The starting design, a 63-residue minibinder, sat with two helices against its target, a DUF6978 family protein from Schleiferilactobacillus harbinensis.

Target: MIFTSLSDRDVAALIQAIKEFLQNPDFAIPILGRYKNEENVEDRLNGAQYILYSYRGRRASKYSIHLRFSETHLHLIRLCINGSRHHNLDGTVVGVNDLHVYKHHEDTGDIESYAYSLDATPFSDIQGLSEALDKFMEYTINH

Starting design: MTPVERLQEEFNEWFYHFKKAAIAEARKAGASEEQLRALQVSFQLIDGAADGLFEELYDIEDQ

Predicted starting complex, target first:
């Protein structure tokens, strides 16, 4: 199934859907150093396949996690910690700690990975990639 | 702010303005809804690829 024009309701349902790893994941995250990991994830009910991507640079405080569609590589949702400021198409600017969610603006027809601040999310007070990954999977895979 | 952090900030700001301008020009040229949607999908793909690019640049800067 190809997901290229999702409503906010569709996106919320896709984020909330129970998903399964295609193979048992190995997240053996080192205490220090660069880390990159991809795991294949499936939503059998909606017929969607994803890649769960995790990244940490040599600076332990700088990391990101995203779930992207395997077929198109479009991002459904992405968490960025100590990344960069983001300019949404509506003119809002969000800081270096943000959550990006697929958004189709019904009024303009614009589609983007819309950035939100982490306030009022489970990610507002996380310490490192390992905790962030646990919370991200709880948010997107195992509710 | 490191040099790569500055480059990423500059890219994000530039790309925001570029997207707004490109959408406006496409509408002025009479782009269909389907054509505009294809542009928006392409912009999202560029955003994702740029994240990968900056990860590589940070890895180099921090080595």
């Amino acid at each position: 199934m190809i997901f290229t024009s999702l409503s906010d309701r569709d996106v919320a349902a896709l984020i909330q859907a129970i998903k399964e790893f295609l193979q048992n994941p190995d997240f053996a995250i080192p205490i220090l150093g660069r880390y990159k990991n991809e795991e294949n994830v499936e939503d059998r009910l909606n017929g969607a396949q994803y890649i769960l991507y995790s990244y940490r640079g040599r600076r332990a405080s700088k990391y990101s996690i995203h779930l992207r569609f395997s077929e198109t590589h479009l991002h459904l949702i992405r968490l960025c910690i100590n990344g960069s400021r983001h300019h949404n198409l509506d003119g809002t600017v969000v800081g270096v700690n943000d959550l990006h969610v697929y958004k189709h603006h019904e009024d303009t027809g614009d589609i983007e990975s819309y950035a939100y601040s982490l306030d009022a999310t489970p990610f507002s007070d996380i310490q490192g990639l390992s905790e962030a990954l646990d919370k991200f999977m709880e948010y997107t895979i195992n509710h | 702010m490191t040099p790569v952090e500055r480059l990423q900030e500059e890219f994000n700001e530039w790309f925001y303005h570029f997207k707004k301008a490109a959408i406006a020009e496409a509408r002025k040229a009479g782009a269909s809804e389907e054509q505009l949607r294809a542009l928006q999908v392409s912009f999202q793909l560029i955003d994702g690829a740029a994240d990968g690019l900056f990860e590589e640049l940070y890895d180099i800067e921090d080595q």

Helix 1 followed the target's Ser84 to Gly91 stretch, while helix 2 crossed strands bearing the target's Tyr53, Tyr55, Arg78 and Ile111. All structures here, and all gains, losses and ties, were computed rather than measured.

## Candidate 1: Tyr16Ala + Gln63Glu

Predicted binding after Tyr16Ala + Gln63Glu was reduced. The binder's Tyr16 had rested against target His87, Asn88, Leu89 and Gly91, whereas alanine made no lasting contact. Position 63 only grazed target Arg58 either way. The lost ring may have mattered, but neither change was tested alone.

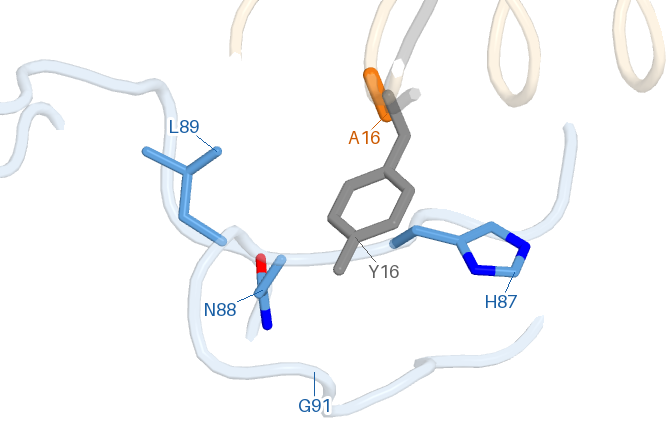
Tyr16Ala beside target His87, Asn88, Leu89 and Gly91, with the old side chain gray, the new one orange and target residues blue. Throughout, dashed lines are the polar contacts of just the one model drawn; the text follows the consensus of the predictions, so the two can differ.

## Candidate 2: Gly48Gln

What Gly48Gln produced was essentially unaltered predicted binding. Glycine in helix 2 had hardly reached the target, while glutamine hydrogen-bonded to the backbone of target His73 and His75. Helix 1 lost contacts with target Arg85 and Leu89, perhaps offsetting that gain.

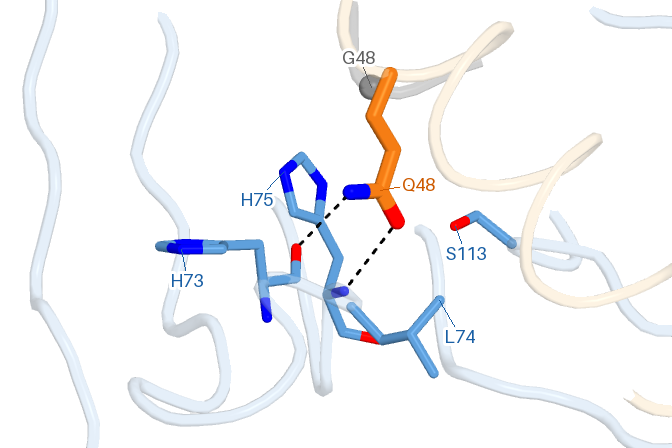
Gly48Gln with target His73, Leu74 and His75.

## Candidate 3: Ile23Tyr + Tyr58Phe

With Ile23Tyr + Tyr58Phe present, the binder's modelled hold loosened. The new tyrosine reached target Leu89 and Asp110, and phenylalanine preserved position 58's contact with target Lys62. The binder's Asn12 lost a hydrogen bond, but the contacts offered no clear explanation.

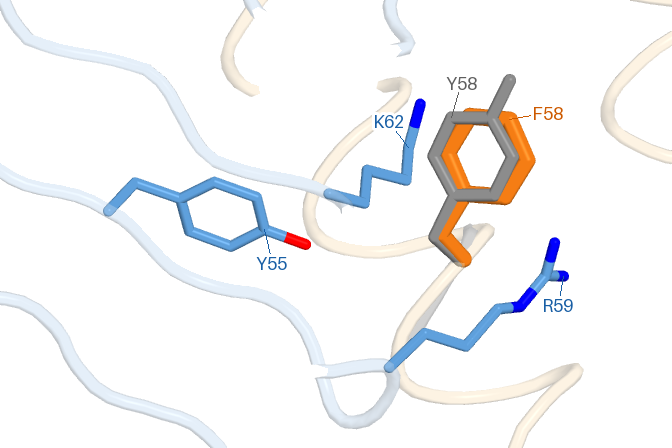
Tyr58Phe near target Tyr55, Arg59 and Lys62.

## Candidate 4: Tyr16Val

It seemed that Tyr16Val left computed affinity about where it was. Valine merely brushed target His87 and Leu89, giving up most of tyrosine's footprint. The ring was therefore apparently dispensable in this background, which the contacts did not explain.

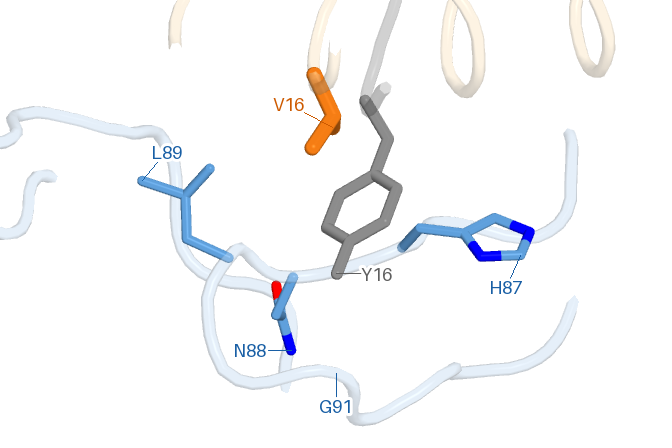
Tyr16Val beside target His87, Asn88, Leu89 and Gly91.

## Candidate 5: Glu55Asn

Applied to the current lead, still the starting design, Glu55Asn favored predicted binding and was carried forward. Glutamate in helix 2 had touched target Tyr53 and Tyr55, hydrogen-bonding to the former; asparagine lay against Tyr55 and bonded to it through its own backbone. Target Arg78 also switched its salt bridge from the binder's Asp51 to Asp47. A neutral amide may be cheaper than a charge to shield from water among aromatic rings.

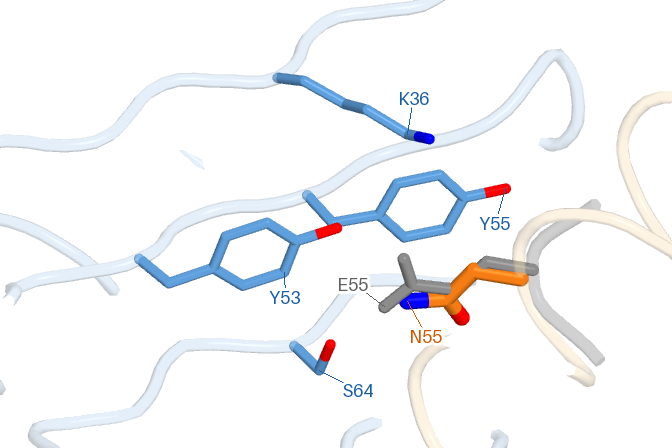
Glu55Asn with target Lys36, Tyr53, Tyr55 and Ser64.

## Candidate 6: Asp47Glu

Asp47Glu weakened predicted binding. Aspartate had formed a salt bridge with target Arg78, while glutamate found no stable partner. With the charge conserved, the extra methylene probably misplaced the carboxylate.

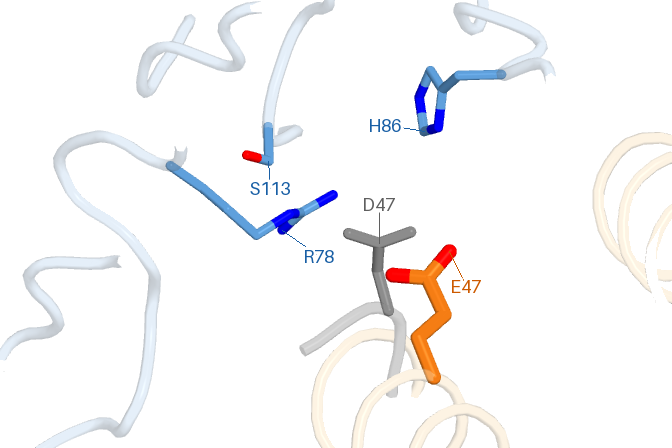
Asp47Glu near target Arg78, His86 and Ser113.

## Candidate 7: Tyr16Thr

Computed binding after Tyr16Thr was sharply reduced. Threonine replaced tyrosine's broad contact with a hydrogen bond to the backbone of target His87, and the binder's Glu9 and Asn12 lost hydrogen bonds. Similarly shaped valine had been tolerated, so polarity may have hurt, although valine was tested on an earlier lead.

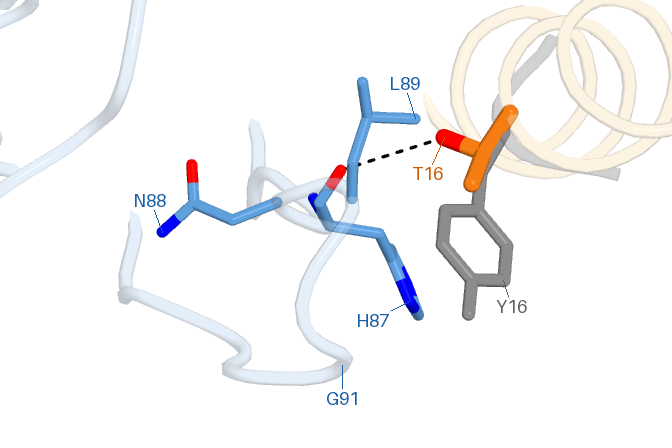
Tyr16Thr beside target His87, Asn88, Leu89 and Gly91.

## Candidate 8: Gly52Met + Glu56Lys

What Gly52Met + Glu56Lys produced was tighter predicted binding, and both joined the current lead. Where glycine had made no lasting contact, methionine settled against target Tyr53 and His66. At position 56, a salt bridge to target Lys36 gave way to neighboring positive charges. The added packing plausibly outweighed that repulsion, though neither change was isolated.

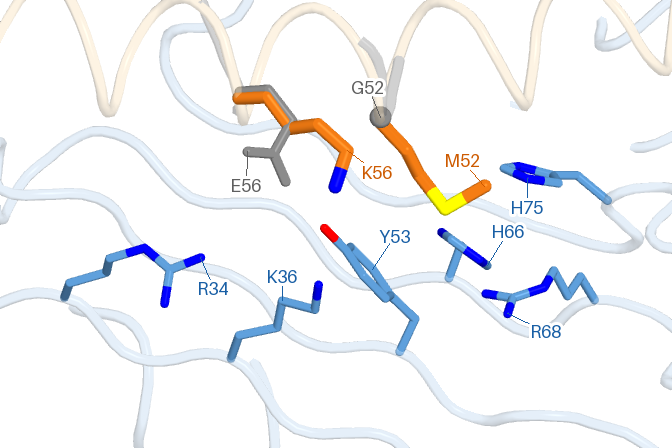
Gly52Met + Glu56Lys with target Lys36, Tyr53, His66 and Arg68.

## Candidate 9: Asn55Leu

With Asn55Leu in place, the modelled hold slackened. Leucine touched target Tyr53 and Tyr55 but lacked the hydrogen bonds that asparagine made to them in the current lead. Removing charge was apparently only part of what this site rewarded; polar bonding seemed to matter too.

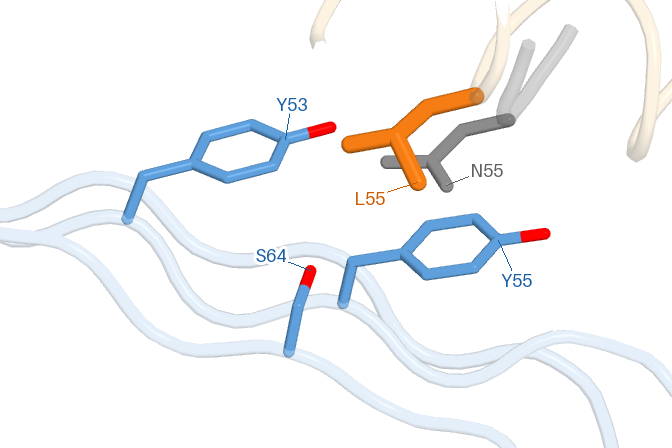
Asn55Leu near target Tyr53, Tyr55 and Ser64.

## Candidate 10: Glu9Arg + Met52Ile

Glu9Arg + Met52Ile appeared to leave predicted affinity roughly level. Arginine gave up glutamate's bonds to target Ser84 and Arg85 and put a like charge beside the latter. Isoleucine kept contact with target His66 but not Tyr53. The contacts did not explain this tolerance.

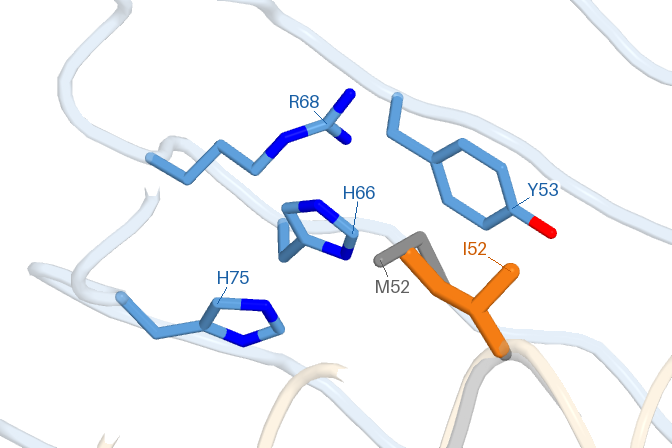
Met52Ile with target Tyr53, His66, Arg68 and His75.

## Candidate 11: Glu9Asp

Applied to the current lead, Glu9Asp was computed to be about neutral. The shorter acid in helix 1 kept the salt bridge to target Arg85 but lost hydrogen bonds to that residue's backbone and to target Ser84, suggesting that those bonds added little.

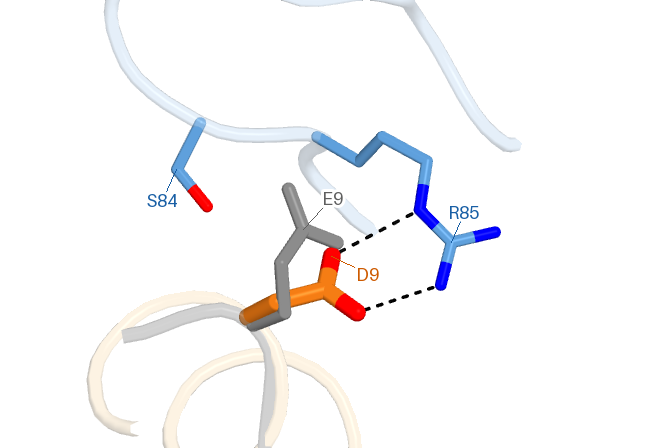
Glu9Asp beside target Ser84 and Arg85.

## Candidate 12: Gln44Val

Gln44Val strengthened predicted binding and entered the current lead. Glutamine in helix 2 had hydrogen-bonded to the target's Ser113 and His75 backbone. Valine surrendered those bonds, stayed against target Leu74 and Glu112, and traded Ile111 for Tyr102. A compact nonpolar group probably suited this leucine and tyrosine surface better. The binder's Arg27 also regained a salt bridge with target Asp110.

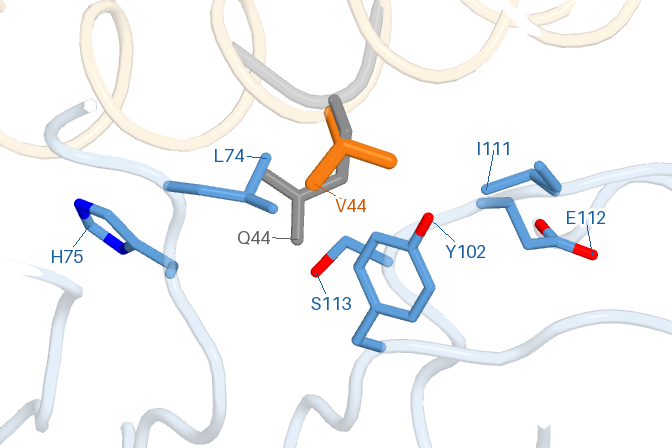
Gln44Val among target Leu74, His75, Tyr102, Ile111, Glu112 and Ser113.

## Candidate 13: Arg37Lys + Gln40His

Expected binding after Arg37Lys + Gln40His was essentially unchanged. Lysine only skimmed target Ile111, where arginine had rested. Histidine covered target Asp110 and Ile111 as glutamine had, moving its hydrogen bond from the Ile111 backbone to Asp110, perhaps an even exchange.

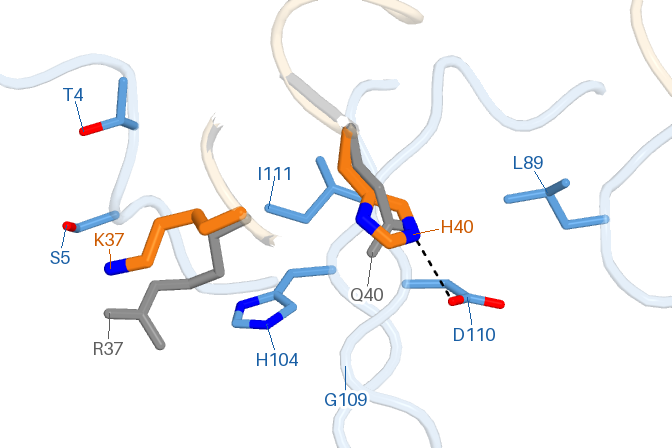
Arg37Lys + Gln40His near target Ser5, Asp110 and Ile111.

## Candidate 14: Glu13Arg

What Glu13Arg yielded was much the same predicted binding. Both side chains leaned from helix 1 against target His87, so that contact seemed indifferent to the sign of the charge.

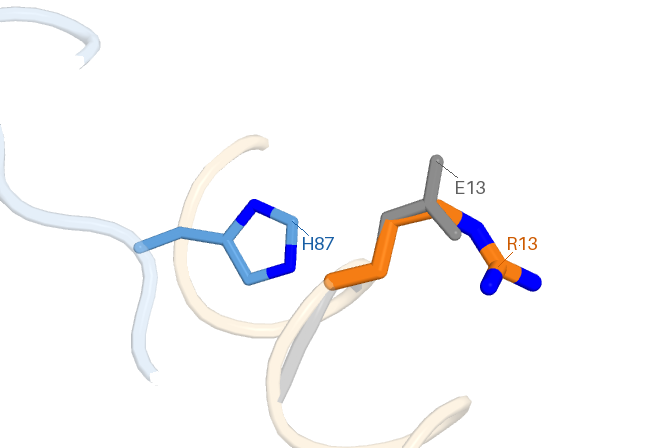
Glu13Arg beside target His87.

## Candidate 15: Leu45Gln

With Leu45Gln present, the modelled grip stayed about the same. Glutamine kept leucine's contact with target Leu74 and added a hydrogen bond to the backbone of target Thr72. That bond may only have repaid the cost of stripping water from the amide.

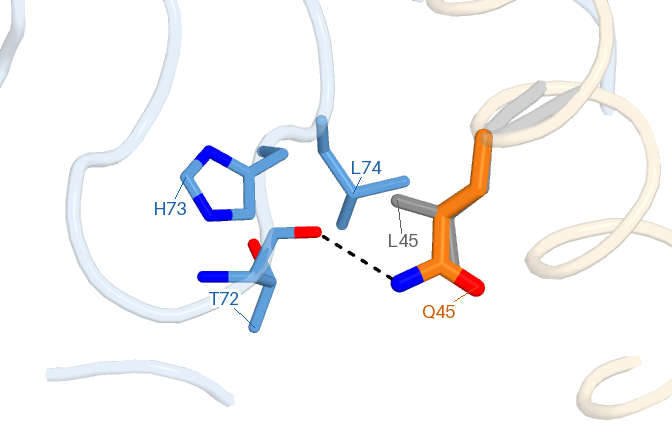
Leu45Gln with target Thr72, His73 and Leu74.

## Candidate 16: Asn12Phe + Leu45Pro

It seemed that Asn12Phe + Leu45Pro left computed affinity lower. Phenylalanine lost asparagine's hydrogen bonds to target Ser84 and Arg85, and proline scarcely reached target Leu74, leucine's partner. Lacking a backbone amide hydrogen, proline could also strain helix 2. Either change might have been responsible.

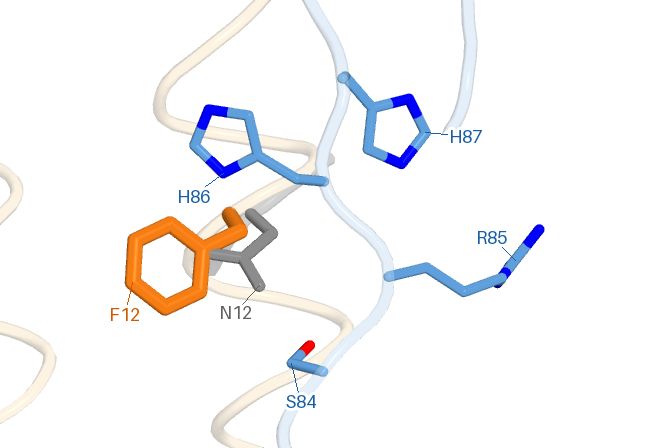
Asn12Phe near target Ser84, Arg85, His86 and His87.

## Candidate 17: Asp51His

Applied to the current lead, Asp51His was roughly neutral for predicted binding. Aspartate had by then recovered its salt bridge with target Arg78. Histidine lost it but remained against the arginine and hydrogen-bonded to target Ser64, possibly compensating.

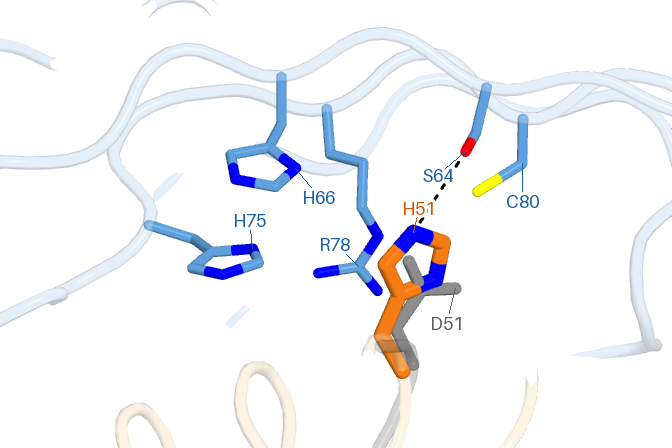
Asp51His with target Ser64, His66 and Arg78.

## Candidate 18: Asn55Gln

Asn55Gln left predicted binding largely unchanged. Glutamine preserved asparagine's hydrogen bonds with target Tyr53 and Tyr55 and also reached target Ser64, consistent with a site that accepted a neutral amide of either length.

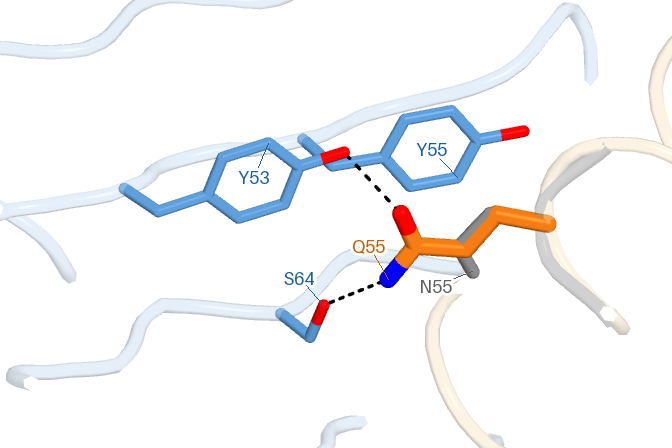
Asn55Gln beside target Tyr53, Tyr55 and Ser64.

## The overall lead

Candidate 12, carrying Gln44Val + Gly52Met + Glu55Asn + Glu56Lys, was the best design, with predicted binding far better than the start's.

Final design: MTPVERLQEEFNEWFYHFKKAAIAEARKAGASEEQLRALQVSFVLIDGAADMLFNKLYDIEDQ

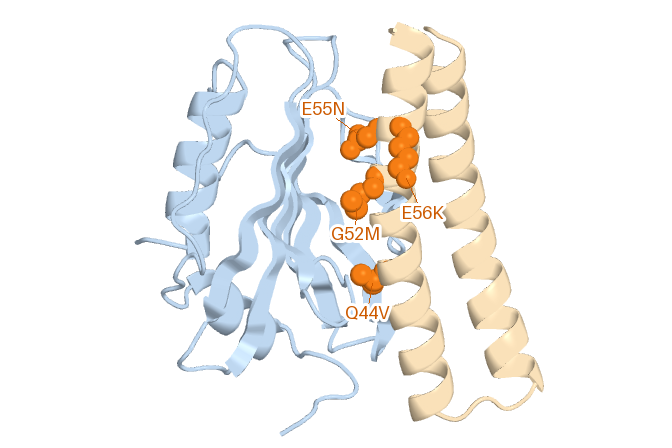
The final complex, with the target pale blue, the binder pale orange and changed side chains as orange spheres.

## What the target wanted

Along the binder's helix 2, the predictions favored compact, nonpolar valine at 44 against target Leu74 and Tyr102, aspartate at 47 facing target Arg78, and a neutral amide at 55 beside target Tyr53 and Tyr55. A hydrophobic residue at 52 near target His66 also looked useful, although it arrived together with Lys56. On helix 1, they supported keeping Tyr16 against target His87 to Gly91, though valine was tolerated early on, and less certainly Asn12 at target Ser84 and Arg85. Binder positions 9, 13, 37, 40, 48 and 51 accepted the alternatives tried, as 45 did glutamine.

The predictions disfavored threonine at 16 most strongly, along with glutamate at 47 and glutamate or leucine at 55. Alanine at 16, phenylalanine at 12, proline at 45 and the Ile23Tyr + Tyr58Phe combination also warranted caution, on the evidence of paired changes only.